Antibody Fv designs against a putative pterin-4-alpha-carbinolamine dehydratase

The target was a putative pterin-4-alpha-carbinolamine dehydratase from Alphaproteobacteria, or possibly one domain of it. The site covered a helix near the N terminus, the following loop and neighboring strands. All structures and binding effects here were inferred by computation, not observed.

Target sequence: MYKKLNLEELLTTLSGWQEVDGREAIYKKITFKDFDEAFKAMIKIAEKAQQMNHHPEWFNVYNKLEITLTTHDAGGVTSYDQELASFIDAVCN

Starting Fv: VH: QVQLQQSGAELVKPGASVKISCKASGVSLTTHTINWVKQRPGKGLEWIGQILIADGDTNYNGKFKGKATLTADKSSSTAYMQLSSLSSEDSAVYFCARVLVTPYGPSMGYWGQGTSVTVSS VL: DIQMTQTTSSLSASLGDRVTISCRASQDIYYDLNWYQQKPDGTVKLLIYYTSYLVSGVPSRFSGSGSGTDYSLTISNLEQEDIATYFCQQDTGGPKTFGGGTKLEIK

The two are predicted to dock like this:
């Protein structure tokens, strides 16, 4: 069973993720050089998400990718969100 | 209602540095991004950069690299902007703004009162 | 960098009027456009985010629209408290950039 994390502590271990207002979720906006780079990153993230059976809420337009992570069953942010966020940081930084 | 409080007005000499603080009353800014914006009369608004207090992550407008340095103190939940090698071009009002993260992305939702910096010889 | 242009720097209107403030981007910004109000005392507020979404507490007489490179802010039934300078701002890519502002005055 997953446990909700303390957001202030979690965010110190991540890069560029911030709290969503009015919702227990974390958010990052990533701007790539172009669509090709955004799409390559999305492919890698999708593979990881599917492996974890834990999927982001995300939006892409051209070179912009906005990603929101939360664990719906827990009503908040858990170690699953932390793991996927850390992977996203590694792929996109 | 979130209210950001900035440090007071500064009157400084050319070549000096100044450090402006930004803090919220009664709420933590640690989990959100703080933006800094410059306003000179007749020049409109210019985005300087941003800092996420939780991890110290910064992003600068290239125009202000070398001029502005954004830092934060997690324990006091305070953001800072230092302006170096001041000249008359740096005389302006400087705002901090906390991001409001909406379903459609971040926006500068909560603004401080502004800090006037006057550089005079 | 994406340049934002507000070609009208000053606008005079009467109480009760409907006014429209225009904003043009140098390239497509995909609706990622915010509007800010700066009152004469210098205080700044976010009015509208992502082209057309009103911030909670903003009067419904404010509305935003646009697409591609062309965006606008409309104020219906102009009131005295709407005397301010209005700035558009994009957040699509590169540094965040603002329009030059449109100062609204009551004649």
């Amino acid at each position: 069973m997953y446990k909700k994390l303390n957001l202030e502590e979690l965010l110190t271990t991540l890069s560029g993720w911030q709290e969503v207002d009015g919702r227990e979720a974390i958010y990052k906006k990533i701007t790539f050089k172009d669509f090709d780079e955004a799409f390559k990153a999305m492919i890698k993230i999708a593979e990881k998400a599917q492996q974890m059976n834990h999927h982001p809420e995300w939006f892409n337009v051209y070179n912009k990718l906005e990603i929101t992570l939360t664990t719906h069953d827990a009503g908040g942010v858990t170690s699953y969100d932390q793991e996927l966020a850390s992977f996203i940081d590694a792929v996109c930084n | 209602q979130v209210q950001l409080q900035q440090s007071g007005a500064e009157l400084v000499k050319p070549g000096a540095s100044v450090k402006i603080s930004c803090k919220a009353s009664g709420v933590s800014l640690t989990t959100h991004t703080i933006n800094w914006v410059k306003q000179r009369p007749g020049k409109g608004l210019e985005w300087i950069g941003q800092i996420l207090i939780a991890d110290g992550d910064t992003n600068y407008n290239g125009k202000f690299k070398g001029k502005a340095t954004l830092t934060a103190d997690k324990s006091s939940s305070t953001a800072y902007m230092q302006l170096s090698s001041l000249s008359s071009e740096d005389s302006a009002v400087y705002f901090c703004a906390r991001v409001l993260v909406t379903p459609y992305g971040p926006s500068m939702g909560y603004w401080g009162q502004g800090t006037s910096v006057t550089v005079s010889s | 960098d994406i340049q934002m242009t507000q070609t009208t720097s000053s606008l005079s209107a009467s109480l009760g009027d409907r006014v429209t403030i225009s904003c043009r981007a140098s390239q497509d910004i995909y609706y990622d456009l915010n509007w800010y109000q700066q009152k004469p005392d210098g205080t700044v507020k976010l009015l509208i985010y992502y082209t057309s979404y009103l911030v909670s507490g903003v009067p419904s007489r404010f509305s935003g629209s646009g697409s591609g490179t062309d965006y606008s802010l409309t104020i219906s039934n102009l009131e005295q408290e709407d005397i301010a300078t209005y700035f558009c701002q994009q957040d699509t890519g590169g540094p965040k950039t603002f329009g030059g502002g449109t100062k609204l005055e009551i004649k």

Binder residues are marked HC (heavy chain) or LC (light chain) and numbered sequentially along each chain; unmarked residues are the target's. Each design was built on, and compared with, the parent sequence, meaning the best so far.

Design 1 combined HC p.Ser28Arg, HC p.Asp55Ser, LC p.Tyr30Ile and LC p.Asp91Tyr. The old residues had contacted, respectively, Glu8, the Gly16 backbone, Val61 with Tyr62, and Lys29. Note on this set: it weakened predicted affinity. HC Arg28 paired with Glu19, but that apparently did not offset losing the Gly16 hydrogen bond, Tyr62 packing and Lys29 salt bridge.

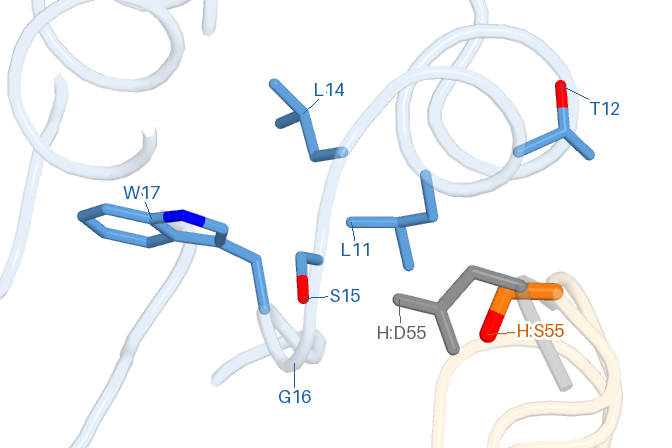
HC p.Asp55Ser beside Leu11, Thr12, Leu14 and Gly16, with the old side chain gray, the new one orange and target residues blue. Throughout, dashed lines are the polar contacts of just the one model drawn; the text counts only contacts that most of the models share.

Design 2 made HC p.Ser28Thr, HC p.Thr31Asp, HC p.His32Met and HC p.Leu52Met. HC Ser28 had hydrogen-bonded to Glu8, HC Thr31 to Glu19 and HC His32 to Glu19 and Asp21, while HC Leu52 lay against Gly16 and Trp17. The computed consequence was greatly weakened binding. No reliable binding geometry emerged. Adding a carboxylate and removing a hydrogen-bond donor beside this acidic patch may both have hurt.

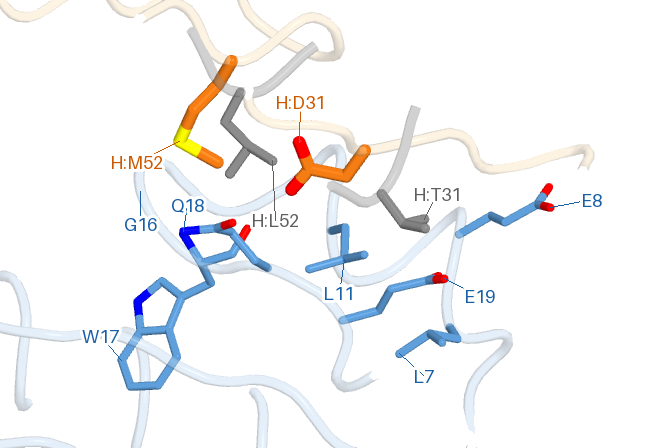
HC p.Thr31Asp and HC p.Leu52Met with Glu8, Leu11, Trp17 and Glu19.

Design 3 paired HC p.Thr31Val with HC p.Asp55Ser, at side chains that had bonded to Glu19 and the Gly16 backbone. Predicted affinity turned out lower. HC Val31 kept the packing and backbone pairing but lacked a hydroxyl for Glu19, and HC Ser55 only grazed the target. Either polar loss could have been responsible.

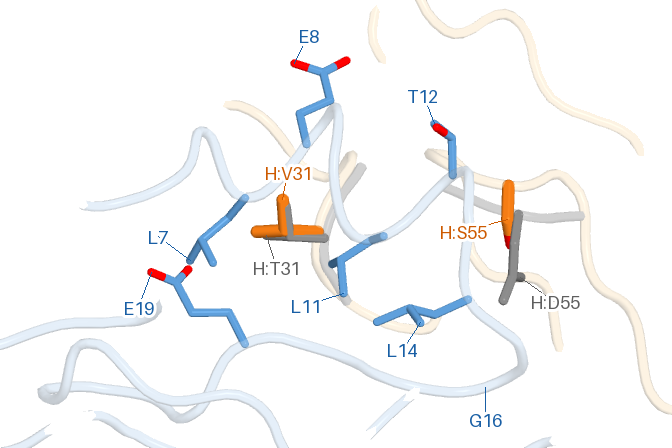
HC p.Thr31Val and HC p.Asp55Ser with Leu11, Gly16 and Glu19.

Design 4 carried HC p.Val99Leu, HC p.Pro106Val, LC p.Tyr50Met and LC p.Asp91Tyr. The originals had, in order, brushed Gln18 and Asp21, rested on Tyr27, skimmed Phe59 and paired with Lys29. The target was predicted to be bound far worse than by the parent sequence. The Lys29 salt bridge disappeared, as did hydrogen bonds from HC His32 and the HC Thr33 backbone, suggesting that the disturbance had spread to CDR-H1.

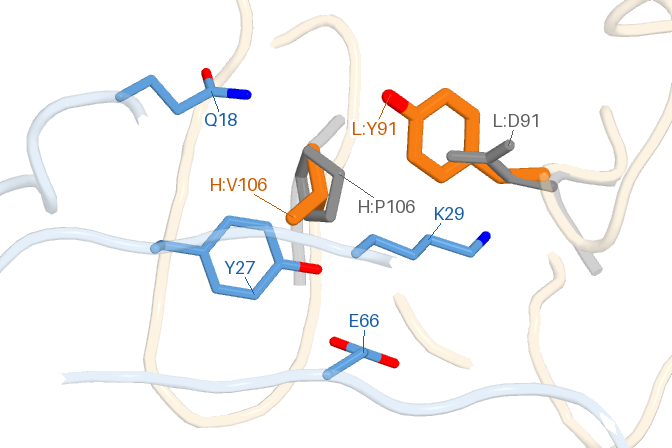
HC p.Pro106Val and LC p.Asp91Tyr with Tyr27 and Lys29.

Design 5 introduced HC p.Asp55Ile and HC p.Pro106Arg, replacing the Gly16 backbone partner and the proline on Tyr27. Modeling suggested that the binder lost affinity. HC Ile55 touched Thr12 but had no polar group for the loop, and HC Arg106 brought positive charge close to Lys29, probably a repulsive placement.

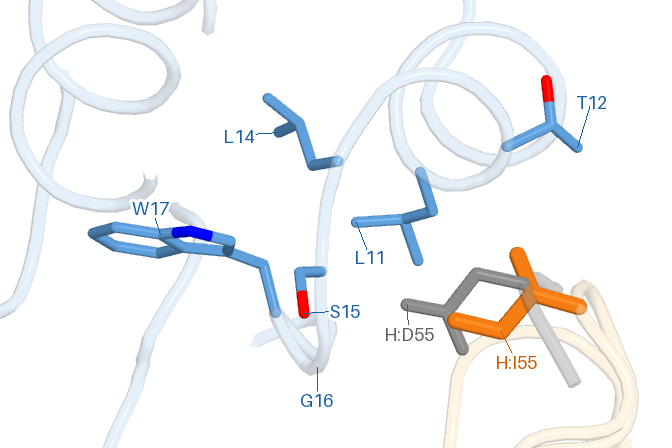
HC p.Asp55Ile with Thr12, Leu14 and Gly16.

Design 6 made HC p.Thr30Ile and HC p.Leu52Ala, where the old side chains had met Glu8 and the Gly16–Trp17 stretch. The model output was improved binding. HC Ile30 stayed on Glu8 and HC Ala52 on Gly16, while neighbors gained packing on Leu7, Thr12 and Leu14, though HC Ser28 and HC His32 lost hydrogen bonds. The smaller alanine may have let the loops settle against the helix. This became the parent sequence.

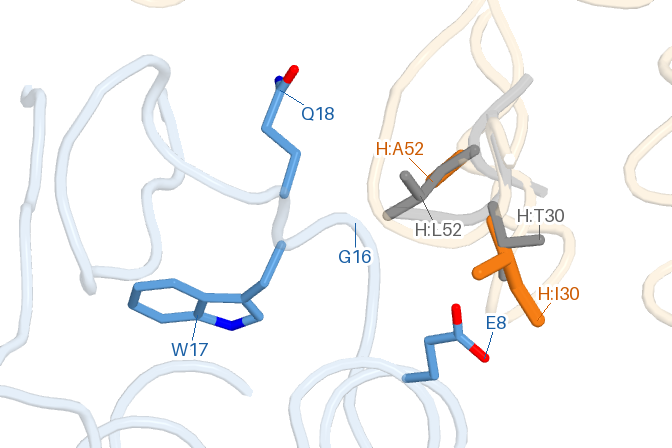
HC p.Leu52Ala and HC p.Thr30Ile with Glu8, Gly16 and Trp17.

Design 7 combined HC p.Asp55Asn with LC p.Thr92Asp. HC Asp55 had lain on Leu14 and Ser15 and bonded to Gly16; LC Thr92 had scarcely reached Thr31, Asn63 and Lys64. Note on this pair: it sharply weakened predicted affinity. HC Asn55 bonded to the Leu14 backbone and LC Asp92 paired with Lys64, while some packing on Gly16 and Gln18 vanished. These contacts did not explain so large a drop.

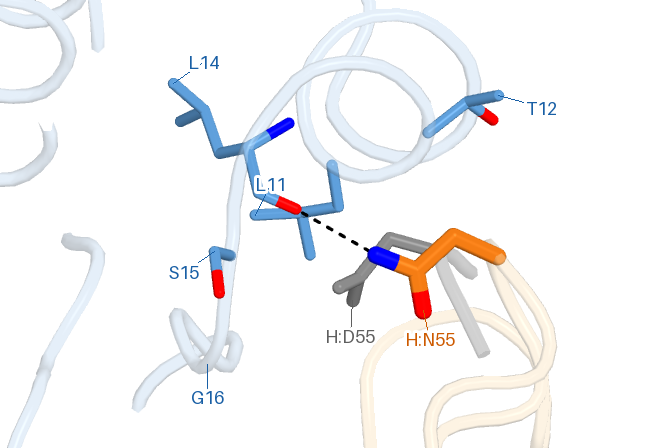
HC p.Asp55Asn with Thr12, Leu14 and Gly16.

Design 8 carried HC p.Ser28Leu, HC p.Val99Leu, LC p.Tyr30His and LC p.Asp32Glu. The originals had, respectively, grazed Glu8, packed against Gln18, covered Val61 and Tyr62, and bridged Lys29 and Lys64. The modeled consequence was much weaker binding. The Fv could not be placed with confidence. HC Leu99 had also appeared in design 4, making it a suspect, though it was never tested alone.

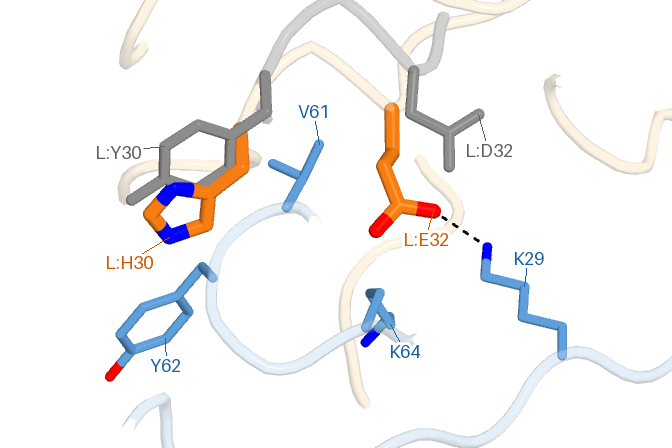
LC p.Asp32Glu and LC p.Tyr30His with Lys29, Val61, Tyr62 and Lys64.

Design 9 made HC p.Thr33Phe, HC p.Asp55Asn, HC p.Tyr104Arg and HC p.Pro106Ala. The old residues had, in order, bonded to Gln18, bonded to Gly16, brushed Glu66, and rested on Tyr27 and Lys29. Computed affinity turned out higher. HC Phe33 spread over Gly16 and Gln18, HC Asn55 bonded to the Leu14 backbone, HC Arg104 reached Phe59 and HC Ala106 stayed on Tyr27. HC His32 regained its hydrogen bonds. Broader packing plausibly helped, and the recurrence of HC Asn55 cast suspicion on LC Asp92 in design 7. All four substitutions entered the parent sequence.

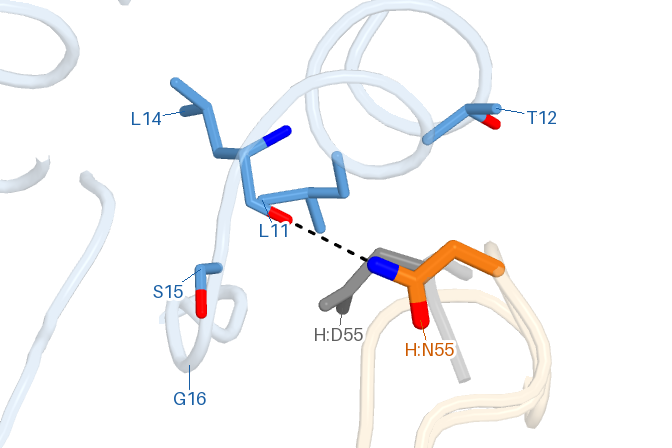
HC p.Asp55Asn with Leu11, Thr12, Leu14 and Ser15.

Design 10 paired HC p.Arg98Ser with LC p.Tyr50Lys, replacing a salt bridge to Asp21 and a ring against Phe59. The target was expected to be bound worse than by the parent sequence. LC Lys50 paired with Glu66, but HC Ser98 made no stable contact, and CDR-H3 lost backbone bonds to Asp21 and Glu66. The arginine had probably helped anchor that loop.

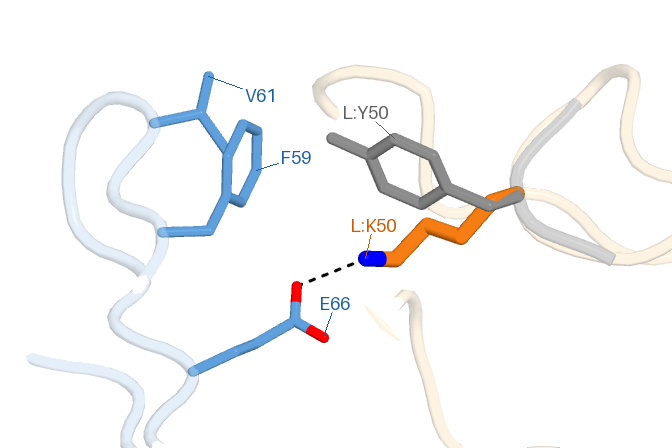
LC p.Tyr50Lys with Phe59, Val61 and Glu66.

Design 11 introduced HC p.Ser28Arg, at a serine just reaching Glu8, and LC p.Asp32Glu, at the aspartate between Lys29 and Lys64. Modeling suggested that the binder roughly retained its affinity. HC Arg28 paired with Glu19 and LC Glu32 held both lysines, but LC Asp91 lost its salt bridge to Lys29, so gain and loss may have canceled. The parent sequence was kept.

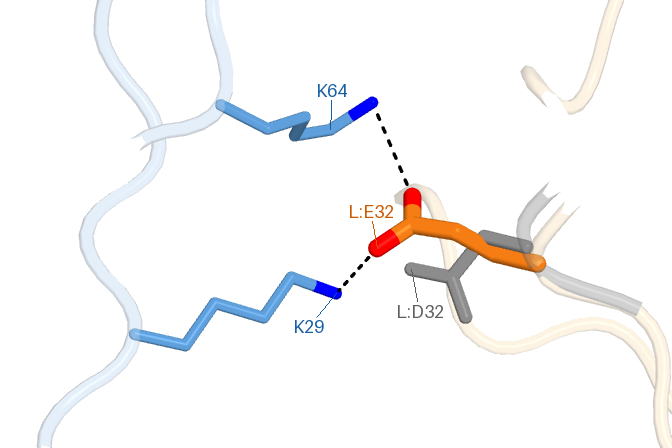
LC p.Asp32Glu with Lys29 and Lys64.

Design 12 made LC p.Asp32Glu and LC p.Asp91Ser. Both aspartates had paired with Lys29, and LC Asp32 with Lys64 too. The model output was essentially unaltered binding. LC Glu32 kept the Lys29 salt bridge, though it approached acidic Glu66, and LC Ser91 kept the backbone bond. A second carboxylate at Lys29 seemed dispensable. Neither substitution was kept.

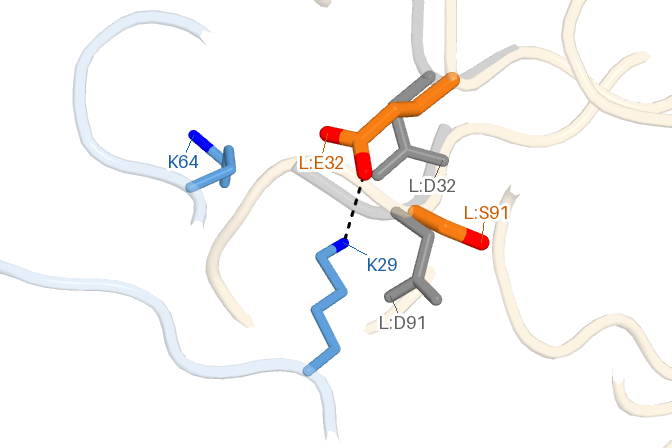
LC p.Asp32Glu and LC p.Asp91Ser with Lys29 and Lys64.

Design 13 combined HC p.Asp57Glu and HC p.Val99Asn. The aspartate had only skimmed Ser15, and the valine had leaned on Gln18. Note on this pair: it improved predicted affinity. The longer HC Glu57 hydrogen-bonded to Ser15 and the Gly16 backbone, while HC Asn99 added an amide bond partner for Gln18 and still packed against it. Both likely suited this polar loop, and both joined the parent sequence.

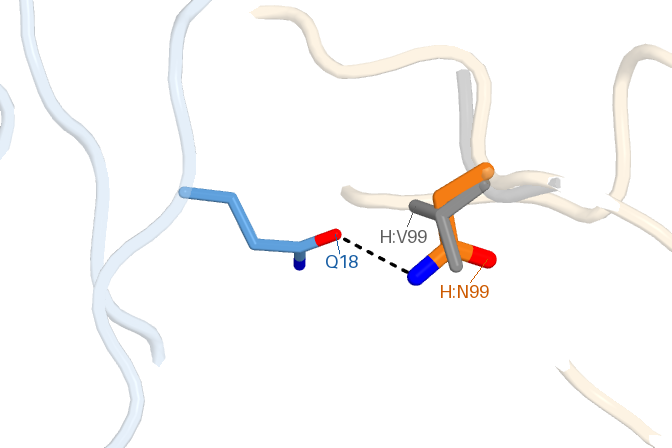
HC p.Val99Asn with Gln18.

Design 14 carried LC p.Tyr30Arg and LC p.Asp32Glu, changing the ring on Val61 and Tyr62 and the partner of Lys29 and Lys64. The predicted consequence was largely preserved binding. Both replacements kept those contacts, although LC Asp91 again lost its salt bridge. Arginine's long chain apparently stood in for the ring. The parent sequence stayed.

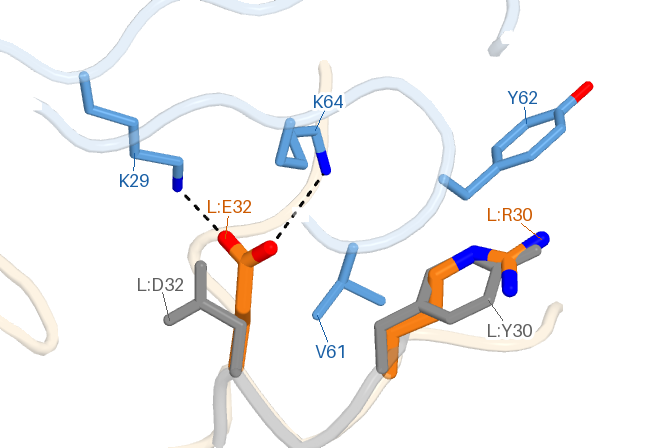
LC p.Tyr30Arg and LC p.Asp32Glu with Lys29, Val61, Tyr62 and Lys64.

Design 15 made HC p.Ile30Ser and LC p.Tyr30Phe, at residues resting on Glu8 and on Val61 and Tyr62. Modeled affinity turned out about unchanged. HC Ser30 hydrogen-bonded to Glu8, and LC Phe30 kept the packing and added a backbone bond to Lys64. Neither isoleucine's bulk nor tyrosine's hydroxyl seemed essential, and the design was not adopted.

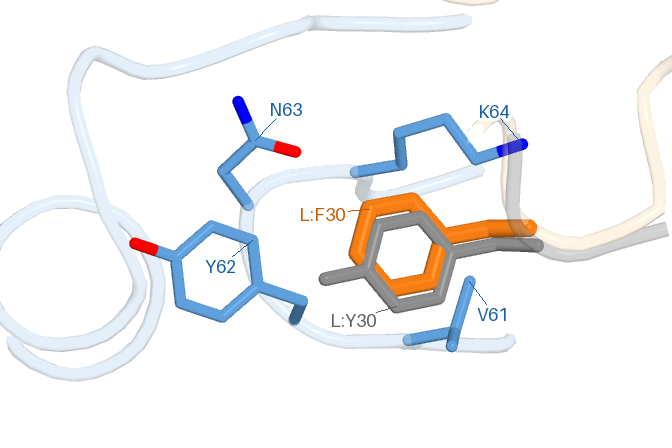
LC p.Tyr30Phe with Val61, Tyr62 and Lys64.

Design 16 paired LC p.Tyr30Phe with LC p.Tyr50Val, replacing the rings on Val61 and Tyr62 and on Phe59. The target was predicted to be bound about as well as by the parent sequence, which was retained. LC Phe30 packed as before, while LC Val50 had no lasting contact, suggesting that this Phe59 contact contributed little.

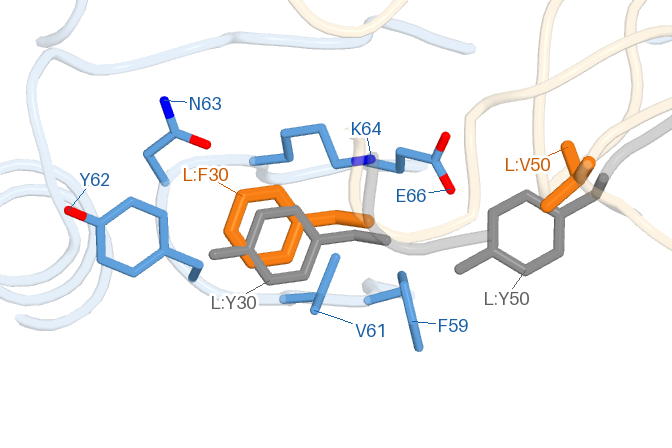
LC p.Tyr30Phe and LC p.Tyr50Val with Phe59, Val61 and Tyr62.

Design 17 introduced LC p.Asp32Ser and LC p.Thr92Ile. The aspartate had bridged Lys29 and Lys64, and the threonine had bonded to Lys64. Modeling suggested that the binder kept about the same affinity. LC Ser32 hydrogen-bonded to Lys64, and LC Ile92 packed against it and bonded through its backbone to Thr31. With LC Asp91 still present, neutral contacts apparently sufficed. The parent sequence stood.

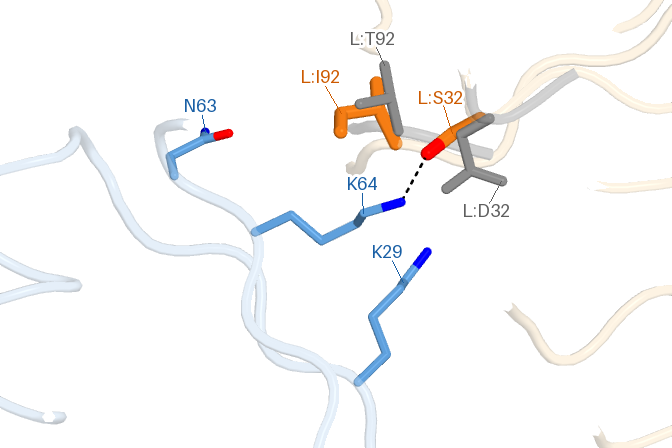
LC p.Thr92Ile and LC p.Asp32Ser with Lys29, Asn63 and Lys64.

Design 13 was the best overall, with a confidently modeled interface and predicted binding far better than at the start. It carried HC p.Thr30Ile, HC p.Thr33Phe, HC p.Leu52Ala, HC p.Asp55Asn, HC p.Asp57Glu, HC p.Val99Asn, HC p.Tyr104Arg and HC p.Pro106Ala.

Final sequence: VH: QVQLQQSGAELVKPGASVKISCKASGVSLITHFINWVKQRPGKGLEWIGQIAIANGETNYNGKFKGKATLTADKSSSTAYMQLSSLSSEDSAVYFCARNLVTPRGASMGYWGQGTSVTVSS VL: DIQMTQTTSSLSASLGDRVTISCRASQDIYYDLNWYQQKPDGTVKLLIYYTSYLVSGVPSRFSGSGSGTDYSLTISNLEQEDIATYFCQQDTGGPKTFGGGTKLEIK

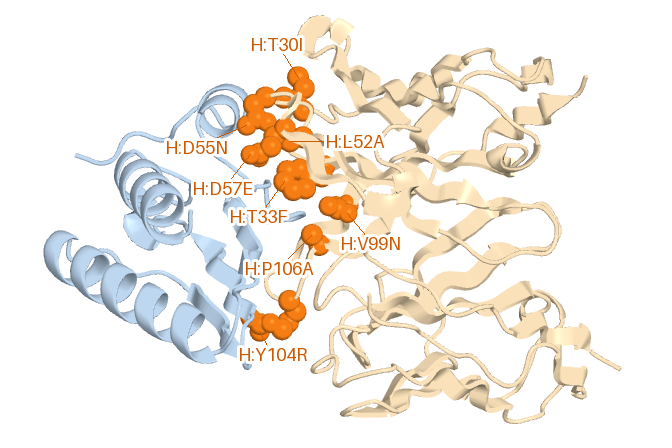
The whole final complex, with the target pale blue, the binder pale orange and side chains that differ from the start as orange spheres.

The predictions favored an interface carried by the heavy chain along the target's Leu14–Asp21 loop, although substitutions always came in groups and individual credit remained inferred. They favored hydrogen-bonding side chains at HC Thr31 and HC His32 for Glu19 and Asp21, a positive charge at HC Arg98 for Asp21, and backbone pairing with Asp21 at HC Val101. Polar groups able to reach the loop suited HC Asn55, HC Glu57 and HC Asn99, alongside a ring at HC Phe33 and small side chains at HC Ala52 and HC Ala106.

The light chain was more permissive in the models, accepting tyrosine, phenylalanine or arginine at LC position 30 and the loss of either carboxylate near Lys29. The changes to avoid, each seen only in designs predicted to bind worse, were aspartate or valine at HC 31, methionine at HC 32, serine or isoleucine at HC 55, serine at HC 98, leucine at HC 99, arginine at HC 106 beside Lys29, tyrosine at LC 91 and aspartate at LC 92.